# Editing a nanobody against an ABM domain protein

How can a binder cover a patch of hydrophobic side chains while satisfying the charged groups around it? Burying nonpolar surface helps two proteins associate, but burying a charge without a partner is costly. The target here, an ABM domain-containing protein from Micrococcales, poses this problem across a site built from helix, strand and loop. Every structure and binding outcome described below is a computational prediction, not a measurement.

Target sequence: MSKQFYQVIAHYQAIPEKSDEVAANLAQLAEASRNEPDNLSYTVSRALDNPHHFVIIESYGSKAGFAAHRESDHFQQIGVARIIPALEDRTVTAFYGDGSLD

Starting nanobody: QVQLVESGGGLVQAGGSLRLSCAASESLSDIYEVGWFRQAPGPEREFVATIFIRSGKTYYRNSVKGRFTISRDNAKNTVYLQMNNMKPEDTAVYYCAAVSLEDALISDFFAYWGQGTQVTVSS

Predicted starting complex, target first:
Amino acid sequence: MSKQFYQVIAHYQAIPEKSDEVAANLAQLAEASRNEPDNLSYTVSRALDNPHHFVIIESYGSKAGFAAHRESDHFQQIGVARIIPALEDRTVTAFYGDGSLD
Amino acid sequence: QVQLVESGGGLVQAGGSLRLSCAASESLSDIYEVGWFRQAPGPEREFVATIFIRSGKTYYRNSVKGRFTISRDNAKNTVYLQMNNMKPEDTAVYYCAAVSLEDALISDFFAYWGQGTQVTVSS
């Protein structure tokens, strides 16, 4: 029986003059998110060739864990209220993984 | 796809009130979260308020807490923003935005946006 996890990959494109603000808020969001009961990992990276582009790689024990993340006070107060208005674009992709190559 | 139409904007004196409406093309039971954002002349789009449709839980920008109230009417497929004690700095184009229930489970967040409604507060 494979142990499943819920993988989330987000790409944030910051408004150029706001990208340092987005970086600082993403750091705060990441720290809070790692304390969630069902969060398995939360990593933020800034693209080397585009300092306004961030990749967030997050995983949860289940999709219910991601739903809890999105409904959390820290996601709403930091993510929705501060980060999203400072973005030009974003995409979020989510899927189940289990480590299988089949 | 969700279509959103804002209404209720207009000119109001400082200290006055307006109620904005966001009418959705789909049942609110198919929508996960609705938010209001605003864009003033010049700089930036700002978060104003959000509501989770099922739970009714709300979040507000600090500068509007106690003055603005977001609410929903499932029978009318409409989300409202009641704006009281309005100030000149509330002048902006107000947009509603939504996350569908389907999108909330897979990928996009606030993927659907209305065209906006102008609110002008005169001093």
């Amino acid at each position: 029986m494979s142990k499943q996890f819920y993988q989330v990959i987000a790409h944030y494109q910051a408004i150029p003059e706001k990208s340092d603000e987005v970086a600082a808020n993403l750091a705060q969001l990441a720290e809070a998110s790692r304390n969630e009961p069902d969060n398995l990992s939360y990593t933020v990276s800034r693209a080397l060739d585009n300092p306004h582009h961030f990749v967030i790689i997050e995983s949860y024990g289940s999709k219910a864990g991601f739903a809890a993340h999105r409904e959390s006070d820290h996601f709403q107060q930091i993510g929705v209220a501060r980060i999203i208005p400072a973005l030009e674009d974003r995409t979020v992709t989510a899927f189940y993984g289990d480590g299988s190559l089949d | 796809q969700v279509q959103l139409v804002e209404s209720g904007g207009g000119l109001v004196q400082a200290g006055g009130s307006l109620r904005l409406s966001c009418a959705a093309s789909e049942s609110l039971s198919d929508i996960y979260e609705v938010g209001w954002f605003r864009q003033a002349p010049g700089p930036e789009r700002e978060f104003v308020a959000t509501i989770f449709i099922r739970s009714g839980k709300t979040y507000y920008r600090n500068s509007v807490k106690g003055r603005f109230t977001i609410s929903r009417d499932n029978a009318k497929n409409t989300v409202y923003l009641q704006m009281n004690n309005m100030k000149p700095e509330d002048t902006a184009v107000y947009y509603c935005a939504a996350v569908s229930l389907e999108d909330a489970l897979i990928s996009d967040f606030f993927a659907y946006w209305g065209q906006g409604t102008q609110v002008t507060v005169s001093s």

Numbering is sequential along each chain and follows no antibody scheme. In the starting model, the binder's CDR1 and CDR2 loops face target Glu71, Asp73, Gln76 and Gln77. Its CDR3 loop covers target Phe75, Val80 and Ile84 and reaches Arg70 and Arg90. The framework contributes too: binder Phe47 rests on target Val80 and Ala81, and binder Glu44 forms a salt bridge with target Lys18.

Each step edits the baseline, meaning the best design so far. Edited residues always belong to the binder.

## Step 1: Phe52→Pro and Phe109→His

When Phe52→Pro and Phe109→His are applied, contact with the target is expected to weaken. In the baseline, Phe52 of CDR2 lies against target Glu71 and Gln76, while Phe109 of CDR3 sits among target Arg70, Phe75, Val80, Ile84 and Arg90. The variant has no reliable docking arrangement. Proline restricts the backbone and histidine brings polarity to a largely hydrophobic patch, so either could be responsible.

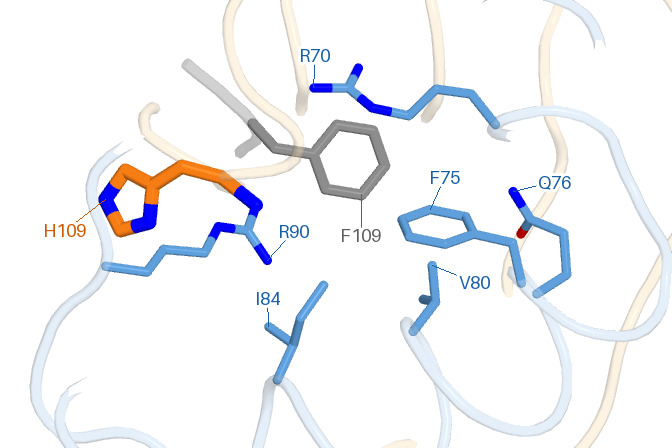
Phe109→His near target Phe75, Val80, Ile84 and Arg90, with the old side chain gray, the new one orange and target residues blue. Here and below, any dashes link polar atoms that lie close in one sampled model; a bond that most other predictions lack is treated as absent in the text.

## Step 2: Glu33→Thr

Glu33→Thr appears detrimental to predicted binding. Glu33 of CDR1 hydrogen-bonds to target Gln76, and with threonine the model cannot place the binder convincingly. Threonine can also form hydrogen bonds, but it is shorter and branches near the backbone, so it may lack the reach.

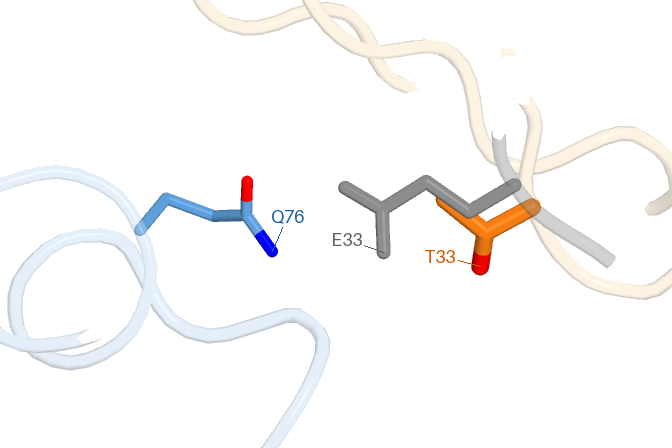
Glu33→Thr beside target Gln76.

## Step 3: Phe52→Leu, Ser100→Thr and Leu105→Ala

After Phe52→Leu, Ser100→Thr and Leu105→Ala, the binder is predicted to bind tighter. Leu52 keeps the packing against target Glu71 but gives up Gln76. In CDR3, neither serine nor threonine at position 100 touches the target consistently, and Ala105 retains a backbone hydrogen bond to target Tyr6.

Binder Ser107 gains packing on target Val92, while hydrogen bonds from binder Tyr32 to target Glu71 and binder Thr50 to target Gln76 disappear. These trades do not clearly explain the gain. All three edits enter the baseline.

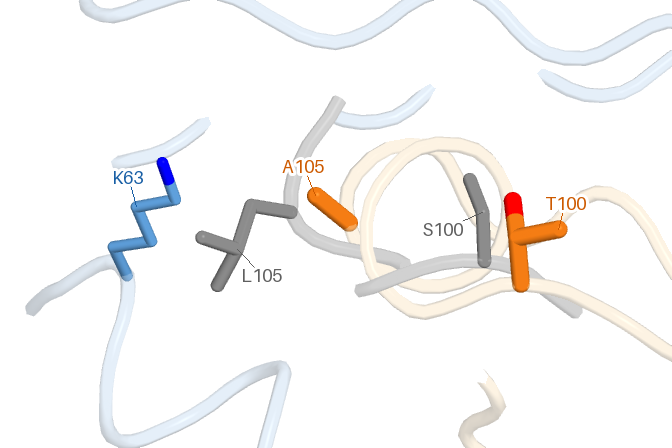
Leu105→Ala and Ser100→Thr, shown with target Lys63.

## Step 4: Phe110→Trp

Applied to the baseline, Phe110→Trp is predicted to strongly disfavor binding. Phe110 of CDR3 nestles against target Val80 and Ile84, and the variant yields no trustworthy complex. Both side chains are aromatic, which suggests that tryptophan's larger double ring fits this space poorly.

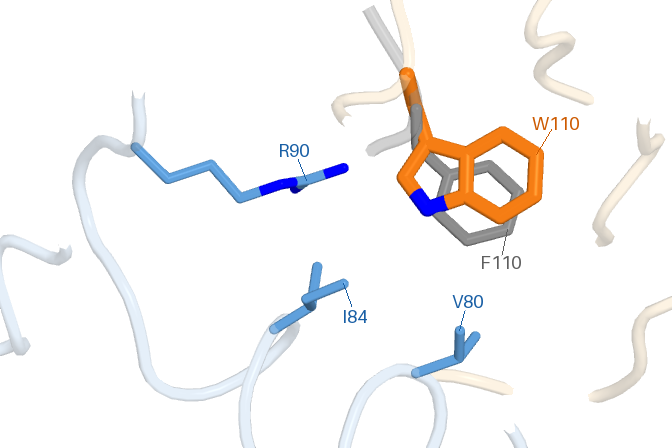
Phe110→Trp near target Val80, Ile84 and Arg90.

## Step 5: Thr50→Leu and Asp108→Phe

When Thr50→Leu and Asp108→Phe are applied, contact with the target is expected to weaken sharply. Thr50 of CDR2 only grazes target Gln76 and Val80, whereas Asp108 of CDR3 forms a salt bridge with target Arg90. The variant's placement is uncertain. Phenylalanine cannot make that bridge, but both edits also add bulk, so crowding is another possible cause.

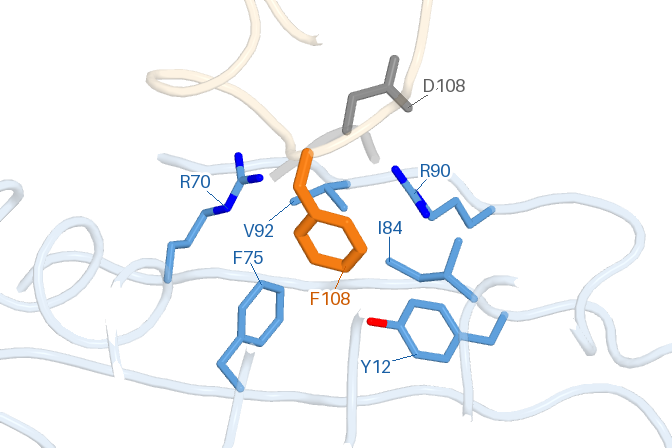
Asp108→Phe near target Arg70, Phe75, Ile84 and Arg90.

## Step 6: Thr50→Asn, Ile106→Phe, Ser107→Phe and Phe109→Asp

Together, Thr50→Asn, Ile106→Phe, Ser107→Phe and Phe109→Asp appear highly detrimental to predicted binding. Thr50 and Ile106 make only light contact beforehand, but Ser107 fits against target Phe66 and Val92, and its backbone bonds to target Arg90. No dependable pose emerges. Large rings may crowd this part of CDR3, and aspartate would put a charge where Phe109 covers target Phe75 and Ile84.

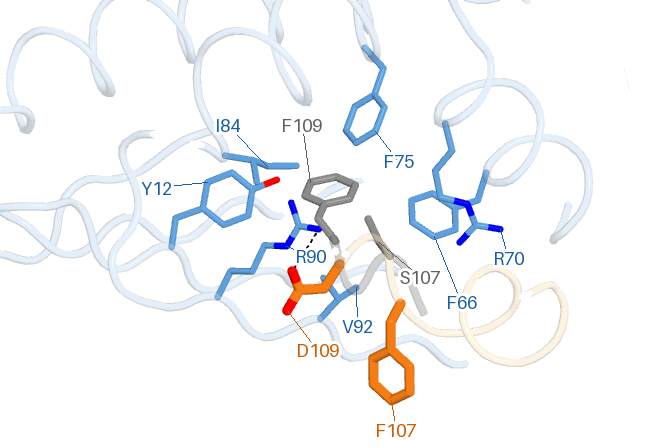
Phe109→Asp and Ser107→Phe among target Phe66, Phe75, Ile84, Arg90 and Val92.

## Step 7: Glu33→Gln

After Glu33→Gln, the binder is predicted to bind tighter. The hydrogen bond to target Gln76 persists, so the contacts alone do not explain the gain. Glutamine keeps the reach that threonine lacks while dropping glutamate's charge, which may make it easier to bury near an acidic stretch of the target. Gln33 joins the baseline.

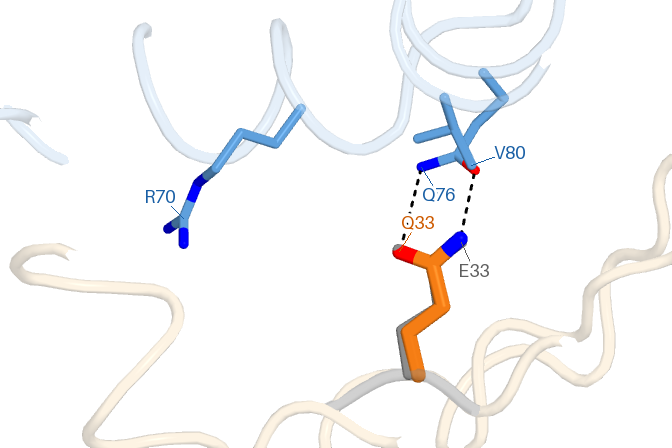
Glu33→Gln with target Arg70, Gln76 and Val80.

## Step 8: Lys57→Arg and Ala104→Asp

Applied to the baseline, Lys57→Arg with Ala104→Asp is predicted to favor binding. In CDR2, Arg57 preserves lysine's salt bridge to target Asp73 and adds a hydrogen bond to the backbone of target Glu71. In CDR3, Asp104 loses alanine's backbone bond to target Arg70. Arginine's broad guanidinium group, able to serve several acceptors, is the plausible benefit, although it is not tested alone. Both edits are kept.

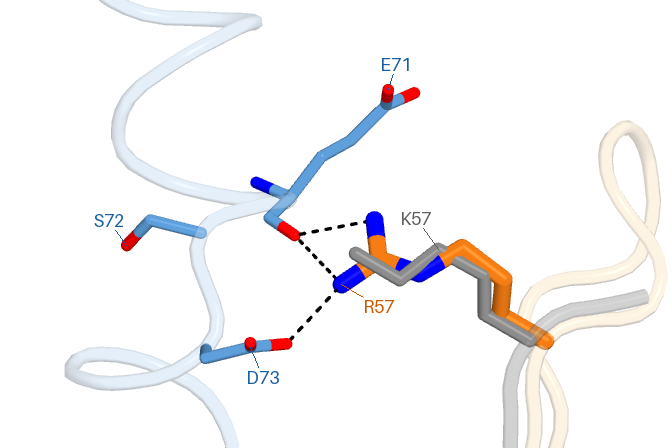
Lys57→Arg beside target Glu71, Ser72 and Asp73.

## Step 9: Tyr32→Phe, Tyr59→Leu, Asp103→Ala and Phe110→Ile

When Tyr32→Phe, Tyr59→Leu, Asp103→Ala and Phe110→Ile are applied, contact with the target is expected to weaken. Phe32 of CDR1 still rests on target Arg70 and Glu71. Leu59 of CDR2 keeps target Gln76 and Gln77 but cannot hydrogen-bond to Asp73. Ala103 loses a backbone bond to target Lys63, and Ile110 lets go of target Val80 and Ile84.

The binder also shifts: its Phe37 reaches target Ile84, while its Glu44 and Phe109 lose packing on target Lys18 and Arg90, respectively. With so many changes, no single edit can be blamed.

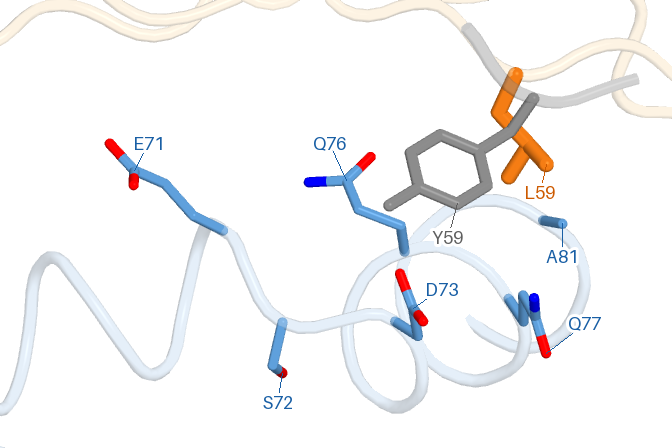
Tyr59→Leu near target Asp73, Gln76 and Gln77.

## Step 10: Gln33→Glu, Ala105→Pro and Ser107→Thr

The combination of Gln33→Glu, Ala105→Pro and Ser107→Thr appears detrimental to predicted binding. Glu33 still bonds to target Gln76. Position 105 moves its packing from target Thr93 to Ala94, and Thr107 trades a slight touch on target Val92 for a backbone bond to Arg70. These contacts show no obvious defect, but restoring the charge at position 33 undoes step 7 and may account for some of the loss.

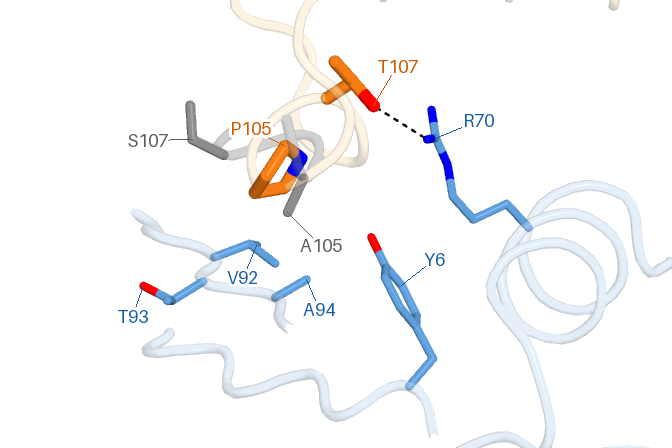
Ala105→Pro and Ser107→Thr near target Arg70, Val92, Thr93 and Ala94.

## Step 11: Arg57→Thr, Val99→Thr and Asp103→Ser

After Arg57→Thr, Val99→Thr and Asp103→Ser, the binder is predicted to bind more loosely. Short, neutral Thr57 loses both the salt bridge to target Asp73 and the bond to target Glu71. In CDR3, Thr99 drops a marginal contact with target Arg70, and Ser103 loses the backbone bond to target Lys63. Binder Phe109 also stops packing on target Arg90. Removing arginine is the likeliest cause, though the edits are not separated.

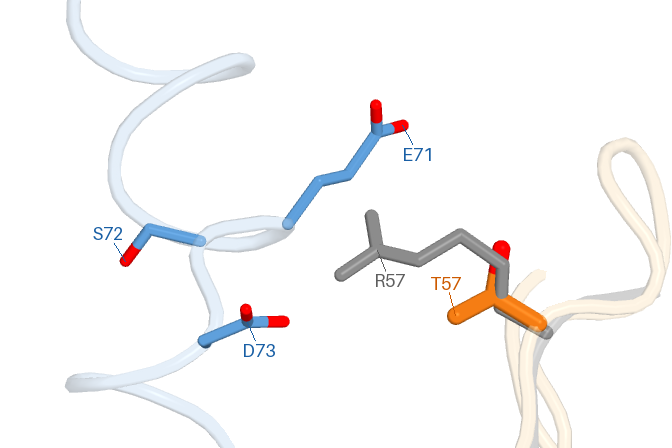
Arg57→Thr beside target Glu71, Ser72 and Asp73.

## Step 12: Leu52→Phe, Asp104→Ala, Ile106→Tyr and Ser107→Arg

Applied to the baseline, the set Leu52→Phe, Asp104→Ala, Ile106→Tyr and Ser107→Arg is predicted to strongly disfavor binding. Beforehand, Leu52 lies on target Glu71, Asp104 has no stable partner, and Ile106 and Ser107 skim target Val92. Afterward, the model finds no convincing arrangement. Phe52 and Ala104 both occur in the starting complex, so suspicion falls on the bulk at 106 and 107, and on adding a positive charge near target Arg70 and Arg90.

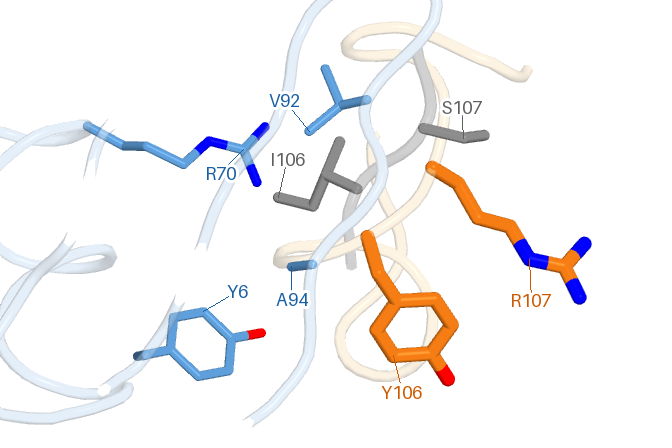
Ile106→Tyr and Ser107→Arg near target Tyr6, Arg70, Val92 and Ala94.

## Step 13: Tyr59→Trp, Val99→Ala, Ala105→Phe and Asp108→Pro

When Tyr59→Trp, Val99→Ala, Ala105→Phe and Asp108→Pro are applied, contact with the target is expected to strengthen. Trp59, whose ring NH is a donor like tyrosine's hydroxyl, keeps the hydrogen bond to target Asp73, although its packing narrows to Gln76. Ala99 and Pro108 give up faint contacts with target Arg70 and Arg90, respectively, and Phe105 leaves target Thr93 to brush Val92. Binder Tyr32 regains its bond to target Glu71.

Proline may help by stiffening CDR3, but the contacts leave the source of the gain unclear. All four edits carry forward, so an acid at 108 is evidently dispensable here.

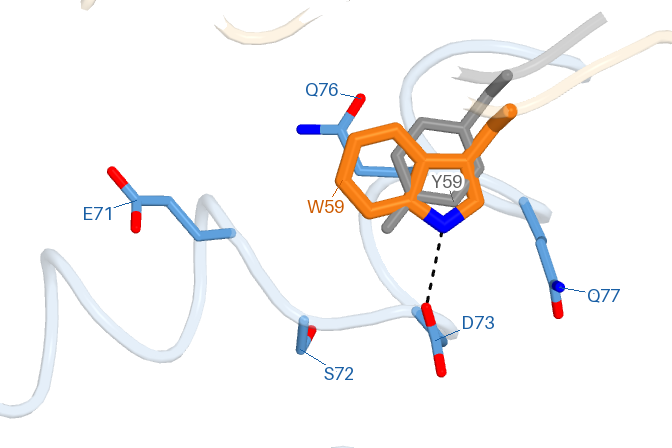
Tyr59→Trp near target Asp73, Gln76 and Gln77.

## Step 14: Arg57→Ile, Phe105→Asp, Ser107→Thr and Phe109→Trp

As a group, Arg57→Ile, Phe105→Asp, Ser107→Thr and Phe109→Trp appear highly detrimental to predicted binding. Ile57 loses target Glu71 and Asp73. Asp105 forms a salt bridge with target Lys63, and Thr107 lightly meets target Val92 instead of Arg90. Trp109 packs on target Phe75 and Ile84 rather than Val80, Ile84 and Arg90, and its backbone bonds to Arg90.

Binder Tyr32 and Phe110 gain contacts too. Extra contacts need not mean a better interface, and here they may fail to repay the loss of Arg57.

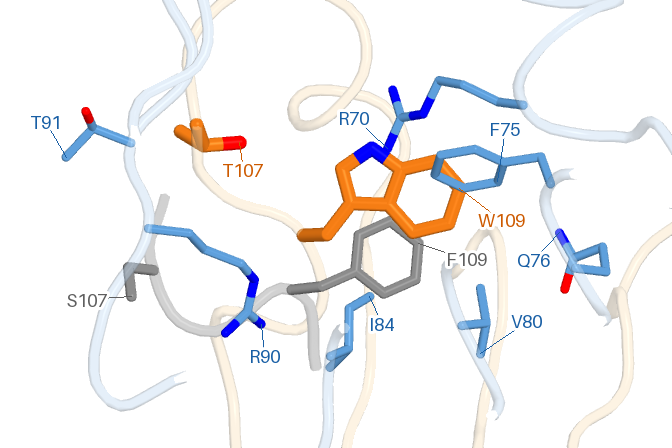
Phe109→Trp and Ser107→Thr near target Phe75, Val80, Ile84 and Arg90.

## Step 15: Trp59→Leu

After Trp59→Leu, the binder is predicted to bind more loosely. Leucine lies against target Gln76 and Gln77 but has no side-chain donor for Asp73. New contacts made by binder Tyr32, Phe37 and Phe109 do not compensate. This isolated edit supports the inference that position 59 benefits from an aromatic hydrogen-bond donor, which both tyrosine and tryptophan supply.

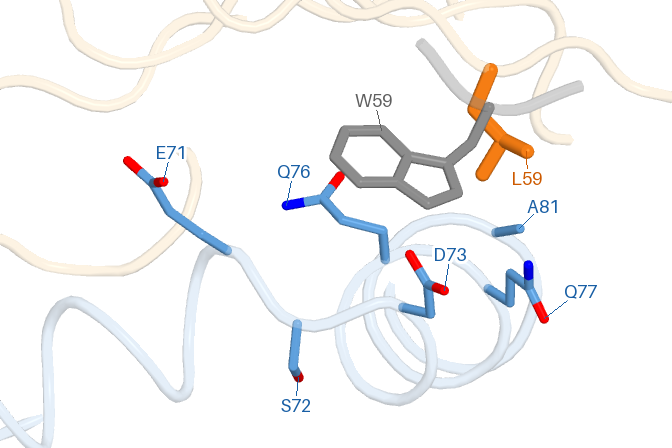
Trp59→Leu near target Asp73, Gln76 and Gln77.

## Step 16: Phe105→Tyr

Applied to the baseline, Phe105→Tyr is predicted to be roughly binding-neutral. Phenylalanine only grazes target Val92, and tyrosine finds no lasting contact, so its hydroxyl probably has little to do. Binder Tyr32 gains packing on target Glu71, and binder Asp103 a backbone bond to target Lys63, without clear benefit. The baseline keeps Phe105.

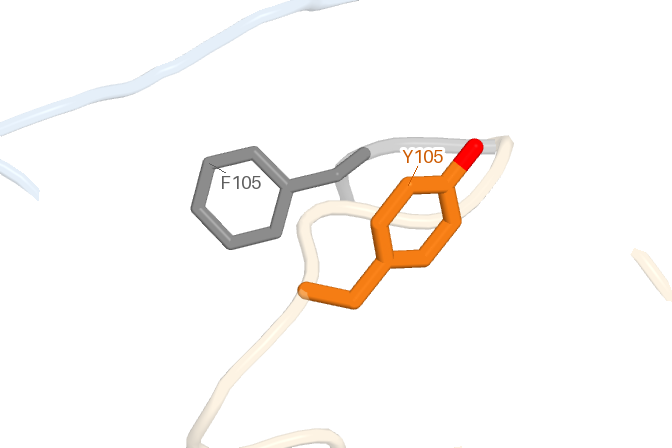
Phe105→Tyr, with the old binder laid onto the new pose and no target residue close enough to draw.

## Step 17: Leu52→Arg, Ile106→Leu and Phe109→Gln

When Leu52→Arg, Ile106→Leu and Phe109→Gln are applied, contact with the target is expected to weaken sharply. In the baseline, Leu52 rests on target Glu71, Ile106 skims target Arg90, and Phe109 covers target Val80, Ile84 and Arg90. The variant cannot be placed reliably. Polar glutamine probably suits that patch poorly, echoing histidine and aspartate, although the other edits may contribute.

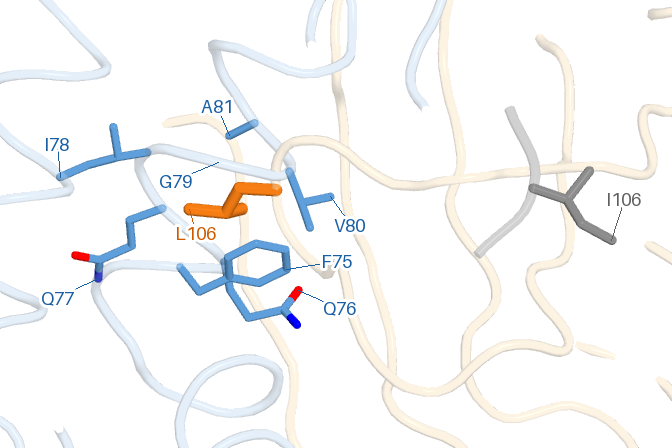
Ile106→Leu, with the variant laid onto the earlier design's pose and target Phe75 through Ala81 drawn.

## Step 18: Asp104→Asn and Ser107→Gly

The pair Asp104→Asn and Ser107→Gly appears beneficial to predicted binding. Asn104 lightly touches target Val92, where aspartate had no partner. Gly107 replaces a glancing contact with backbone hydrogen bonding to target Arg90, including its main chain. Binder Phe105 also pairs backbone to backbone with target Val92, while binder Phe47 loses target Val80.

Glycine's flexibility and lack of a side chain may let CDR3 lie along the target's strand, though neither edit is tested alone. Both are kept.

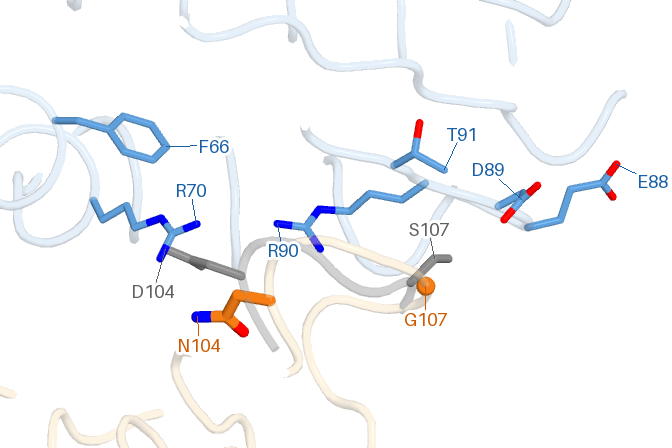
Asp104→Asn and Ser107→Gly near target Phe66, Arg70, Arg90 and Thr91.

## What this target wants from a binder

The design from step 18 is the best overall. It is predicted to bind far better than the starting nanobody, with a confidently modelled interface.

Final nanobody: QVQLVESGGGLVQAGGSLRLSCAASESLSDIYQVGWFRQAPGPEREFVATILIRSGRTWYRNSVKGRFTISRDNAKNTVYLQMNNMKPEDTAVYYCAAATLEDNFIGPFFAYWGQGTQVTVSS

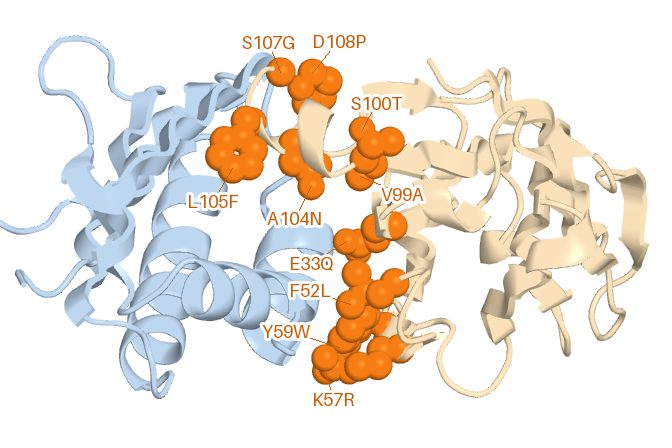
The final complex, with the target pale blue, the binder pale orange and side chains that differ from the start as orange spheres.

Along the target's polar helical face, the predictions favor hydrogen-bond partners with enough reach. These are neutral Gln33 for target Gln76, positive Arg57 for target Asp73 and the Glu71 backbone, and an aromatic donor such as Trp59 for target Asp73. Binder Leu52 supplies packing against target Glu71.

Over the hydrophobic patch, they favor keeping phenylalanine at binder positions 109 and 110, with Phe109 covering target Phe75, Val80, Ile84 and Arg90, and Phe110 on target Val80. Along the strand, they favor close backbone pairing of binder Gly107 with target Arg90 and binder Phe105 with target Val92. The framework retains Glu44 against target Lys18 and Phe47 against target Ala81.

The clearest things to avoid, each tested alone, are threonine at binder position 33, leucine at 59 and tryptophan at 110. Combined edits give less certain evidence, but the predictions also argue against removing the positive charge at 57, adding large side chains at 106 and 107, and putting polar residues at 109.